The target is a VOC domain-containing protein, a member of the vicinal oxygen chelate family. Its site consists mostly of strands, with adjoining loops and helical residues, and the binder is a 94-residue minibinder that meets it mainly through helices 3 and 4.

Target sequence: MKISILSIPVRDQEKAFRFYTEKLGFVKKIDMPLEDGNRWLTLVAEEDQMGPELLLEPSAKDFEPTKVYQKALYEAGIPVTQFNVKSVRDEYERLLPLGVKFSVEPTEMGTAVIAVFDDTCGNYIQIVEVI

Starting binder: SMAAGLREYRRQLGRTRNKDQLVALARERLAYLQRALAEATDPEDRDEYERAIRSVRTLLRFADQGEPFEQLLSIAMWMVRMQFQRLFSRMQRQ

Modelled complex:
Amino acid sequence: MKISILSIPVRDQEKAFRFYTEKLGFVKKIDMPLEDGNRWLTLVAEEDQMGPELLLEPSAKDFEPTKVYQKALYEAGIPVTQFNVKSVRDEYERLLPLGVKFSVEPTEMGTAVIAVFDDTCGNYIQIVEVI
Amino acid sequence: SMAAGLREYRRQLGRTRNKDQLVALARERLAYLQRALAEATDPEDRDEYERAIRSVRTLLRFADQGEPFEQLLSIAMWMVRMQFQRLFSRMQRQ
């Protein structure tokens, strides 16, 4: 068994697509139009295009349980998930001028460095570098 | 109920092993939904049957366009997930 597709709840798939590709550097793997303006929309890491897919799931727009859970995590400052990066400091310095807002600036935590930013889609995201 | 029928369809999708089996199951689902729509009188039921019919037709169109089995199965499962979410949302409005 291996991880193939994981999802993040987003309120607007197009806005999320632009943030995750233009600012975070993910690349589109699949974008197939579905009904009612929905998309089967998956992304991969540019450096790992055969790896796990990130599905941008629009459940945070119209599905009340997702909206409640997303809001609870966001208001508590709890990241919905985390991504590995080569250097948290370098990503922080790259992302700041792009307008990305950090709730936790690069911070050493034992054998890791972390930061947390707002994805503008209703989530906080943690980035991590293992030292 | 609509939810029970959707759970059975999801179970059957999980047992498919190739594109031909998935397409056959999707055609059976389409025929069922069309009959259910023809008999339905509740406007919310009719709206959901119409949405479900469009989704199955889209899935069949992707199959005709040559999408591989694994991709079609992933999309079909996601379509079922979205259908459950809509049914749950209807219950929450009660």

Binder helix 3 lies along the target stretch from M32 to D36, while helix 4 runs past target W40, L55 and E57 to F63 and P65. Each step edits the reference, the best design so far, and is compared with it. All structures and outcomes here are computed rather than measured, so real binding may differ.

## Step 1: F88Y

The F88Y variant's predicted affinity stays about level with the reference. On helix 4, either ring rests against target F63 and P65, and the added hydroxyl finds no new partner. Elsewhere, binder W78 loses contact with target L34. F88 is retained.

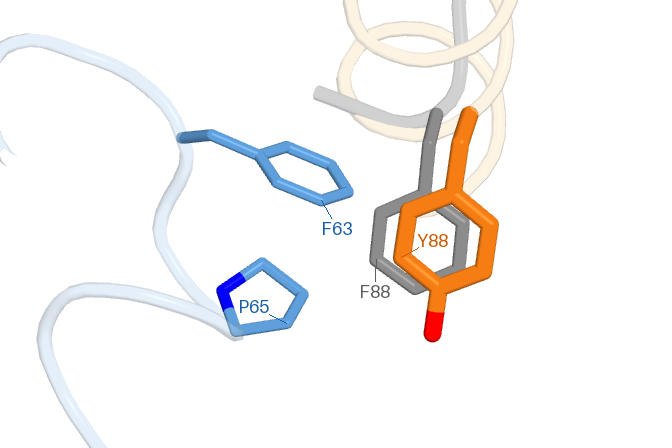
F88Y beside target F63 and P65, with the old side chain in gray, the new one in orange and target residues in blue. Throughout, dashed lines are the polar contacts of just the one model drawn; the description keeps to bonds found in a majority of the models.

## Step 2: R54K

The R54K edit seems to do nothing for modelled binding. Lysine keeps the positive charge on helix 3 and lies against target E35 as arginine does. The reference is unchanged.

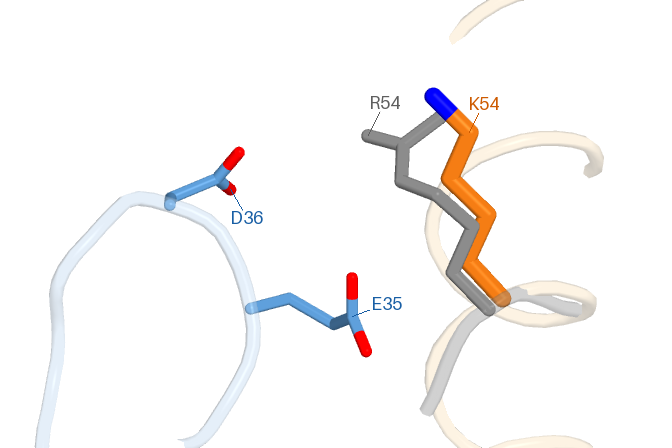
R54K near target E35 and D36.

## Step 3: W78L

W78L is predicted to be affinity-neutral. Tryptophan on helix 4 spans target L34, W40, L55 and P58, whereas the smaller leucine reaches only W40. Binder M82 gains a contact with target N38, which may offset the loss. The edit is not kept.

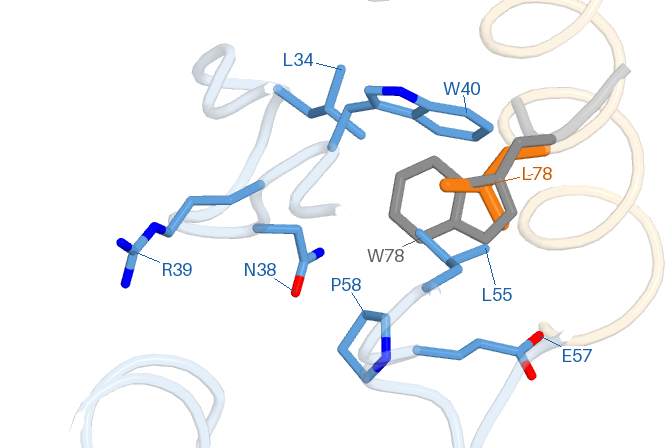
W78L among target L34, N38, R39, W40, L55, E57 and P58.

## Step 4: F62T/E67L

The F62T/E67L variant's computed affinity roughly matches the reference. Threonine on helix 3 keeps phenylalanine's contact with target M32 but gives up L34. In the binder's loop, leucine only grazes the M32 side chain that glutamate rested on. The thinner packing has no evident cost, and neither edit is kept.

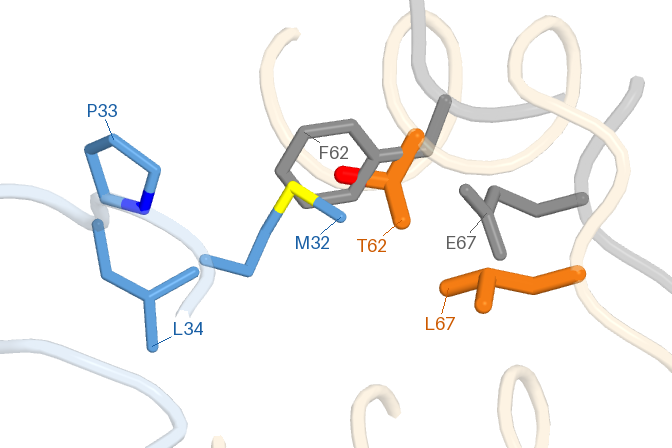
F62T/E67L with target M32, P33 and L34.

## Step 5: R54N/Q85F

The R54N/Q85F pair seems to hurt predicted binding badly. In the reference, binder R54 touches target E35 and binder Q85 touches target F63. The variant cannot be placed reliably, so its contacts offer no explanation. It both removes a charge and adds a bulky ring, and this step cannot separate the two. Both edits are dropped.

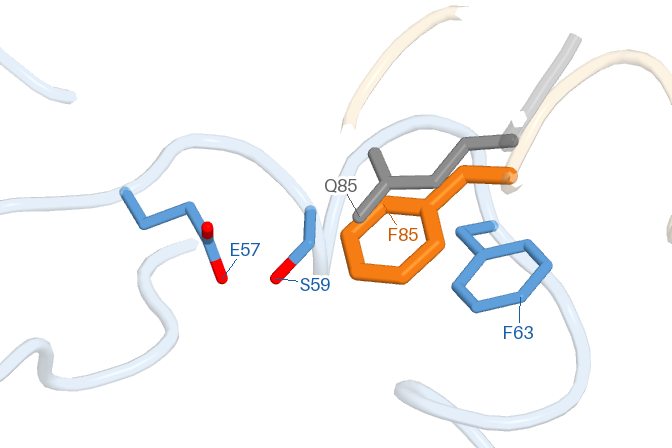
The Q85F edit with target E57, S59 and F63.

## Step 6: F88W

In the modelled complex, F88W enhances affinity. Tryptophan has the same partners as phenylalanine, target F63 and P65. Aromatic rings pack well against both phenylalanine and proline, and the broader indole plausibly covers more of this patch. W88 enters the reference.

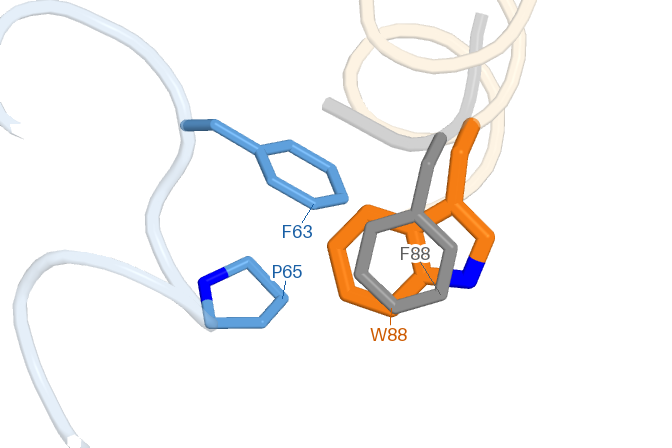
F88W against target F63 and P65.

## Step 7: W78F

The W78F variant's predicted affinity rises above the reference. Tryptophan here contacts target L34, W40 and P58, and phenylalanine keeps these while also reaching L55. The smaller ring may settle more easily into this hydrophobic patch while still spanning it. F78 is carried forward.

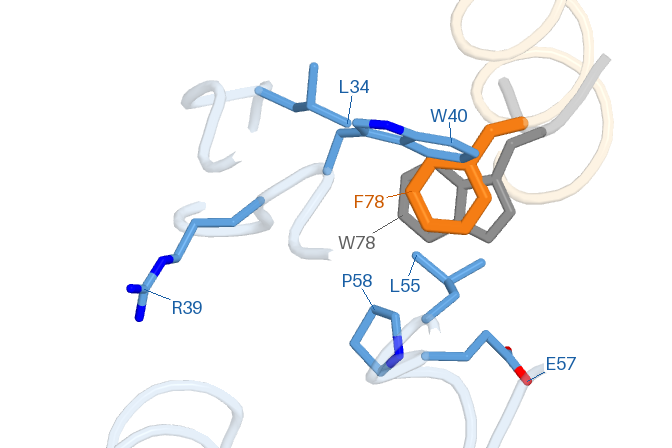
W78F among target L34, R39, W40, L55, E57 and P58.

## Step 8: F62Y

The F62Y edit seems to help computed binding. The ring stays on target M32 and loses contact with L34, while the tyrosine forms a hydrogen bond to the backbone of target P33. That bond, made possible by the hydroxyl, is the likely source of the gain. Y62 joins the reference.

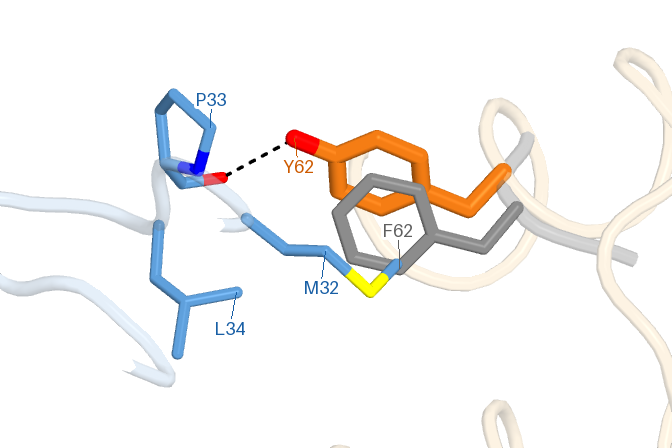
F62Y beside target M32, P33 and L34.

## Step 9: Q85N

Q85N is expected to be affinity-neutral. Asparagine offers the same amide on a shorter side chain and still reaches target F63 from helix 4, so the exact length appears unimportant. Q85 stays.

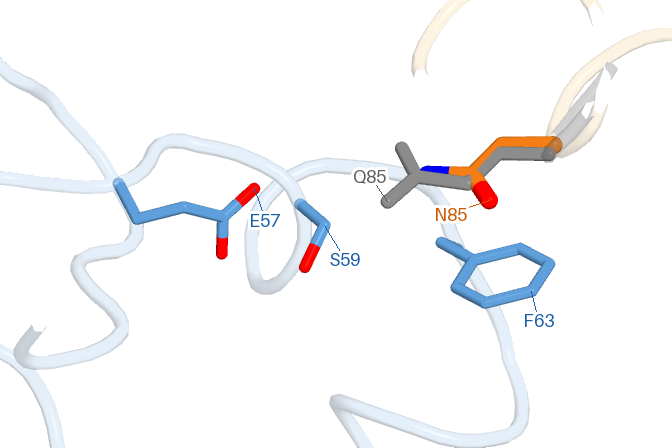
Q85N near target E57, S59 and F63.

## Step 10: F78L

The F78L variant's predicted affinity sinks below the reference. Leucine holds on to target W40 but loses L34 and P58, and a new salt bridge from binder R81 to target E57 does not make up the difference. Leucine and tryptophan fared alike in step 3, which suggests that phenylalanine best balances reach and bulk. F78 stays.

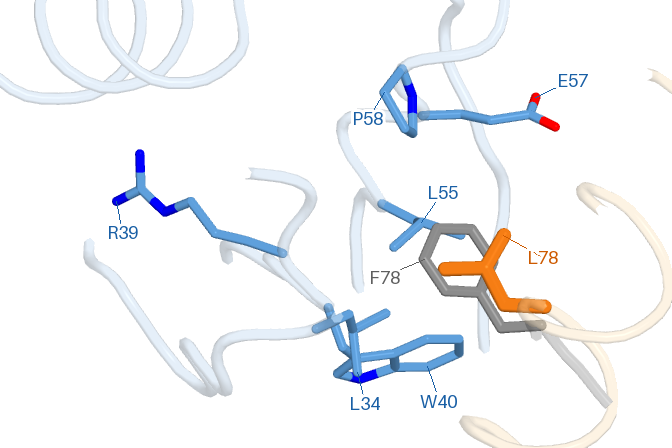
F78L among target L34, R39, W40, L55, E57 and P58.

## Step 11: I75M/Q85I

The I75M/Q85I pair seems to hurt modelled binding severely. Binder I75 sits on target M32 and W40 in the reference, with binder Q85 on target F63, but the variant has no dependable placement to compare. A more flexible chain at 75 or a branched, nonpolar one at 85 could be responsible. Neither is kept.

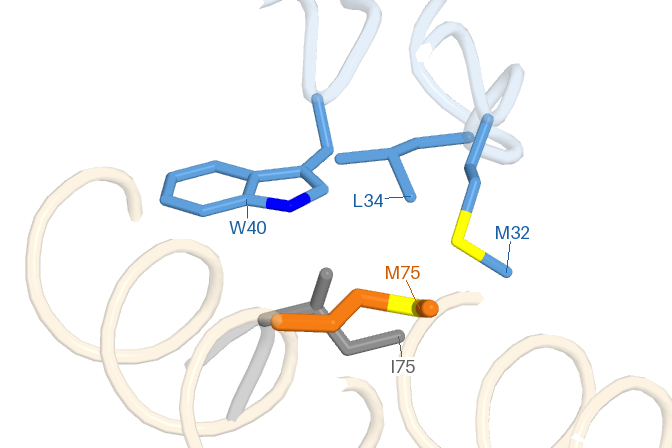
The I75M edit with target M32, L34 and W40.

## Step 12: Q71L/R81K

Q71L/R81K is predicted to enhance affinity. On helix 4, leucine keeps glutamine's contacts with target I30 and M32 and adds W40, matching a nonpolar side chain to a nonpolar surface. Lysine forms a salt bridge with target E57, which arginine only lies against in the reference. Either edit could supply the gain, and both are carried forward.

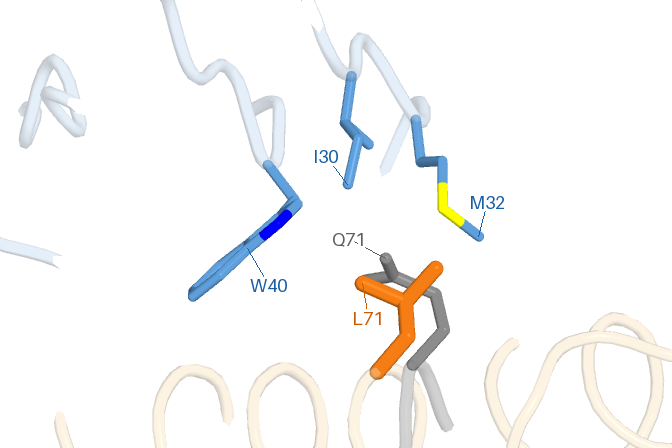
The Q71L edit with target I30, M32 and W40.

## Step 13: W88Y

The W88Y variant's computed affinity stays close to the reference. Tyrosine still covers target F63 and P65. It also tied with phenylalanine in step 1, so it may fall between the other two rings, though the contacts do not settle this. W88 remains.

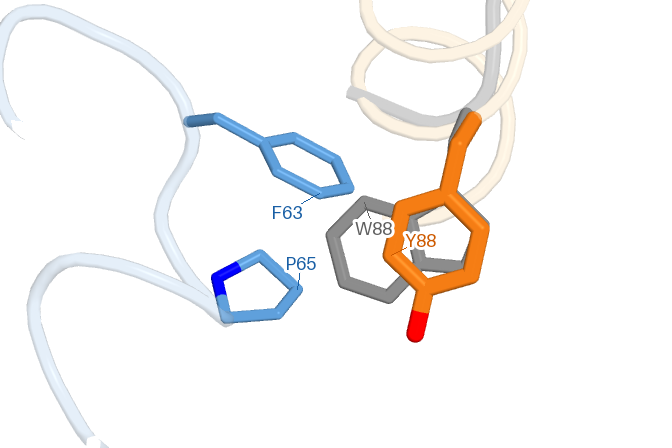
W88Y against target F63 and P65.

## Step 14: R51V/K81R

The R51V/K81R pair seems to hurt predicted binding. Valine on helix 3 loses the salt bridge to target D36, and arginine loses lysine's bridge to target E57, each leaving only a glancing contact. Binder R54 takes over the pairing with D36, so the loss at E57 may matter more, but neither edit is tested alone. Both are dropped.

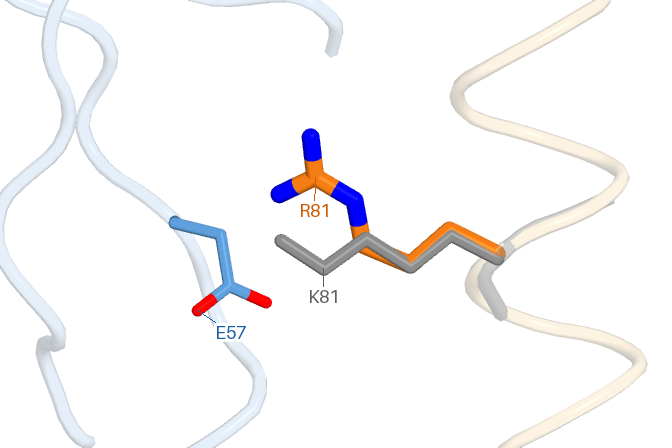
The K81R edit with target E57.

## Step 15: R54A

In the modelled complex, R54A is affinity-neutral. Even alanine touches target E35, which suggests that arginine's length and charge add little here. The reference keeps R54.

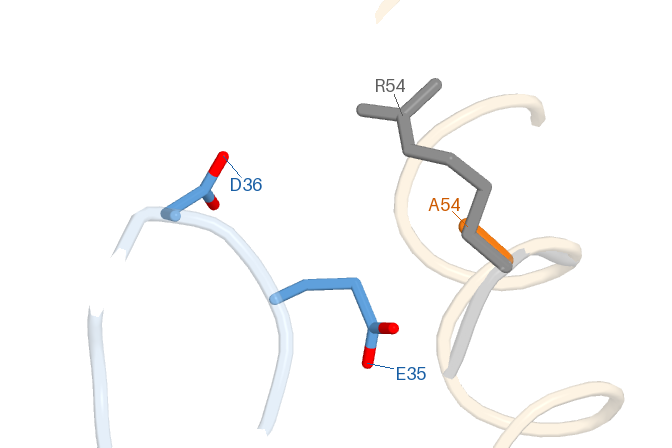
R54A near target E35 and D36.

## Step 16: E67F

The E67F variant's affinity is expected to stay level with the reference. Phenylalanine leans on target M32 as glutamate does. A ring can suit methionine, but it brings no apparent benefit from this loop position, and E67 stays.

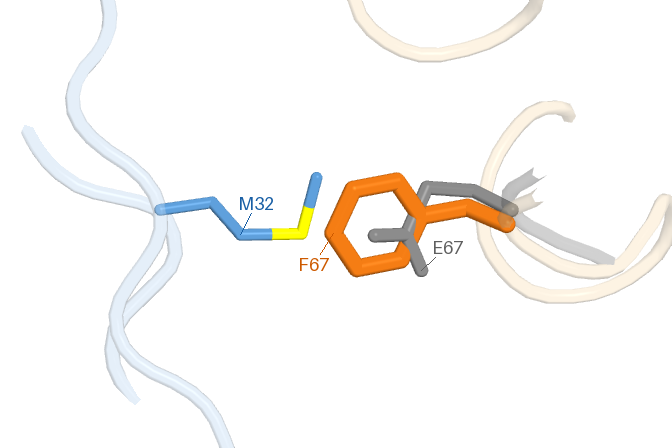
E67F beside target M32.

## Step 17: R54K

The R54K edit again seems to do nothing for predicted binding. Both basic side chains lie against target E35, and the edits adopted since step 2 have created no preference between them. R54 remains.

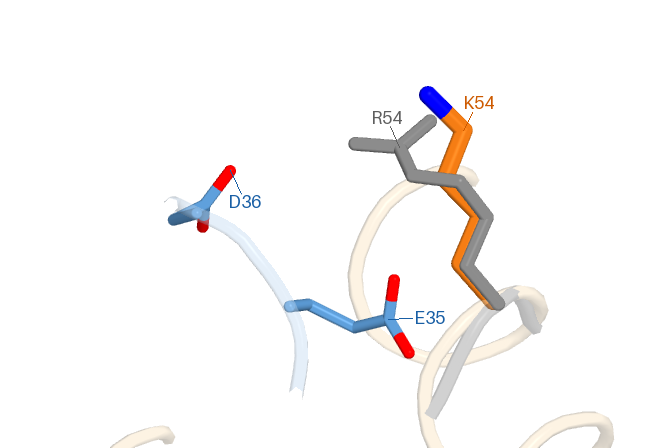
R54K with target E35 and D36.

## Step 18: Q85F

Q85F is computed to reduce affinity. The ring keeps glutamine's contact with target F63 and adds S59, but the interface shifts around it. Binder M79 gains target L34, binder F84 gains target F63, and binder M82 leaves target N38. The salt bridge to target D36 passes from binder R51 to R86. The bulky ring may force a less favorable seating, and may have contributed to the loss in step 5. Q85 is retained.

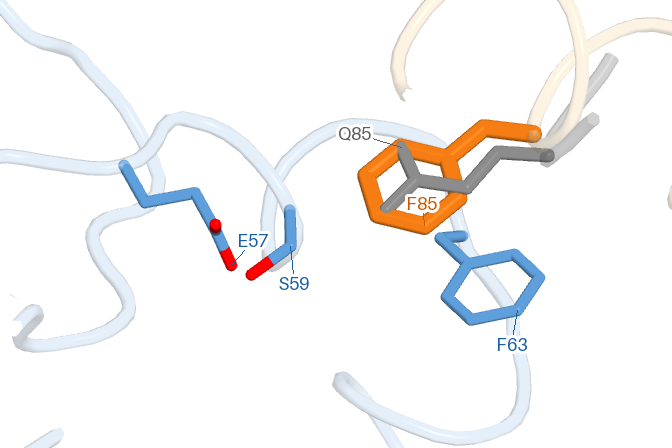
Q85F near target E57, S59 and F63.

## Step 19: R51L/E67A

The R51L/E67A variant's predicted affinity holds level with the reference. Leucine trades the salt bridge with target D36 for packing against E35 and D36, and alanine leaves target M32 without finding another stable partner. The bridge from position 51 thus appears replaceable, which fits the idea that K81R weighed more in step 14. Neither edit is adopted.

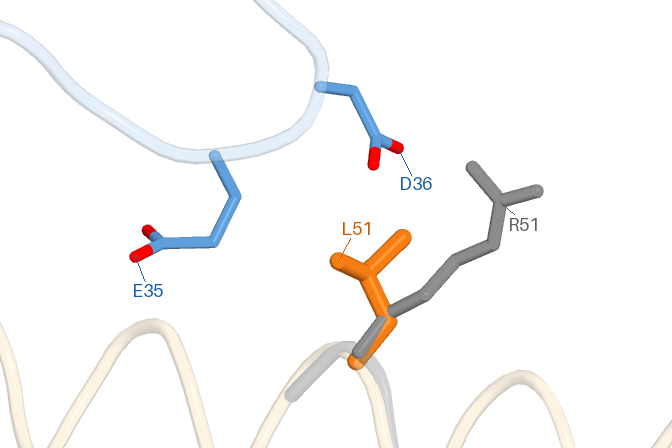
The R51L edit with target E35 and D36.

## The resulting design

The best design is the reference set in step 12, which carries F62Y/Q71L/W78F/R81K/F88W. Its predicted binding is far better than that of the start, and its interface is modelled with confidence.

Final binder: SMAAGLREYRRQLGRTRNKDQLVALARERLAYLQRALAEATDPEDRDEYERAIRSVRTLLRYADQGEPFELLLSIAMFMVKMQFQRLWSRMQRQ

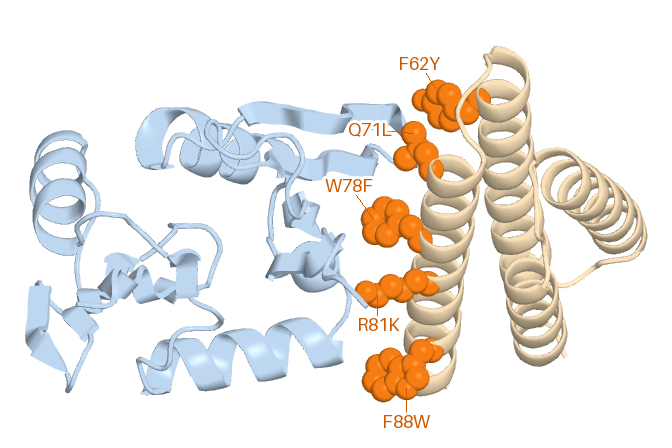
The whole final complex, with the target in pale blue, the binder in pale orange and side chains that differ from the start as orange spheres.

## What this target wants

The predictions favor a nonpolar face on binder helix 4, with L71 and I75 over target M32 and W40. At binder position 78, phenylalanine spans target L34, W40, L55 and P58 and does better than leucine or tryptophan. At 88, a broad aromatic ring suits target F63 and P65, with tryptophan ahead of phenylalanine and tyrosine not clearly separable from either.

Among polar contacts, the favored design has binder Y62 bonding to the backbone of target P33 and binder K81 pairing with target E57, although the evidence for K81, like that for L71, comes from paired edits. Binder S55 and T58 form hydrogen bonds to target E35 but are never varied. Binder positions 54 and 67 tolerate quite different side chains, and 51 accepts leucine alongside E67A.

At binder position 85, the predictions favor an amide, either glutamine or asparagine. They argue against phenylalanine there, against shrinking F78 to leucine, and against the pairs R51V/K81R and, especially, R54N/Q85F and I75M/Q85I.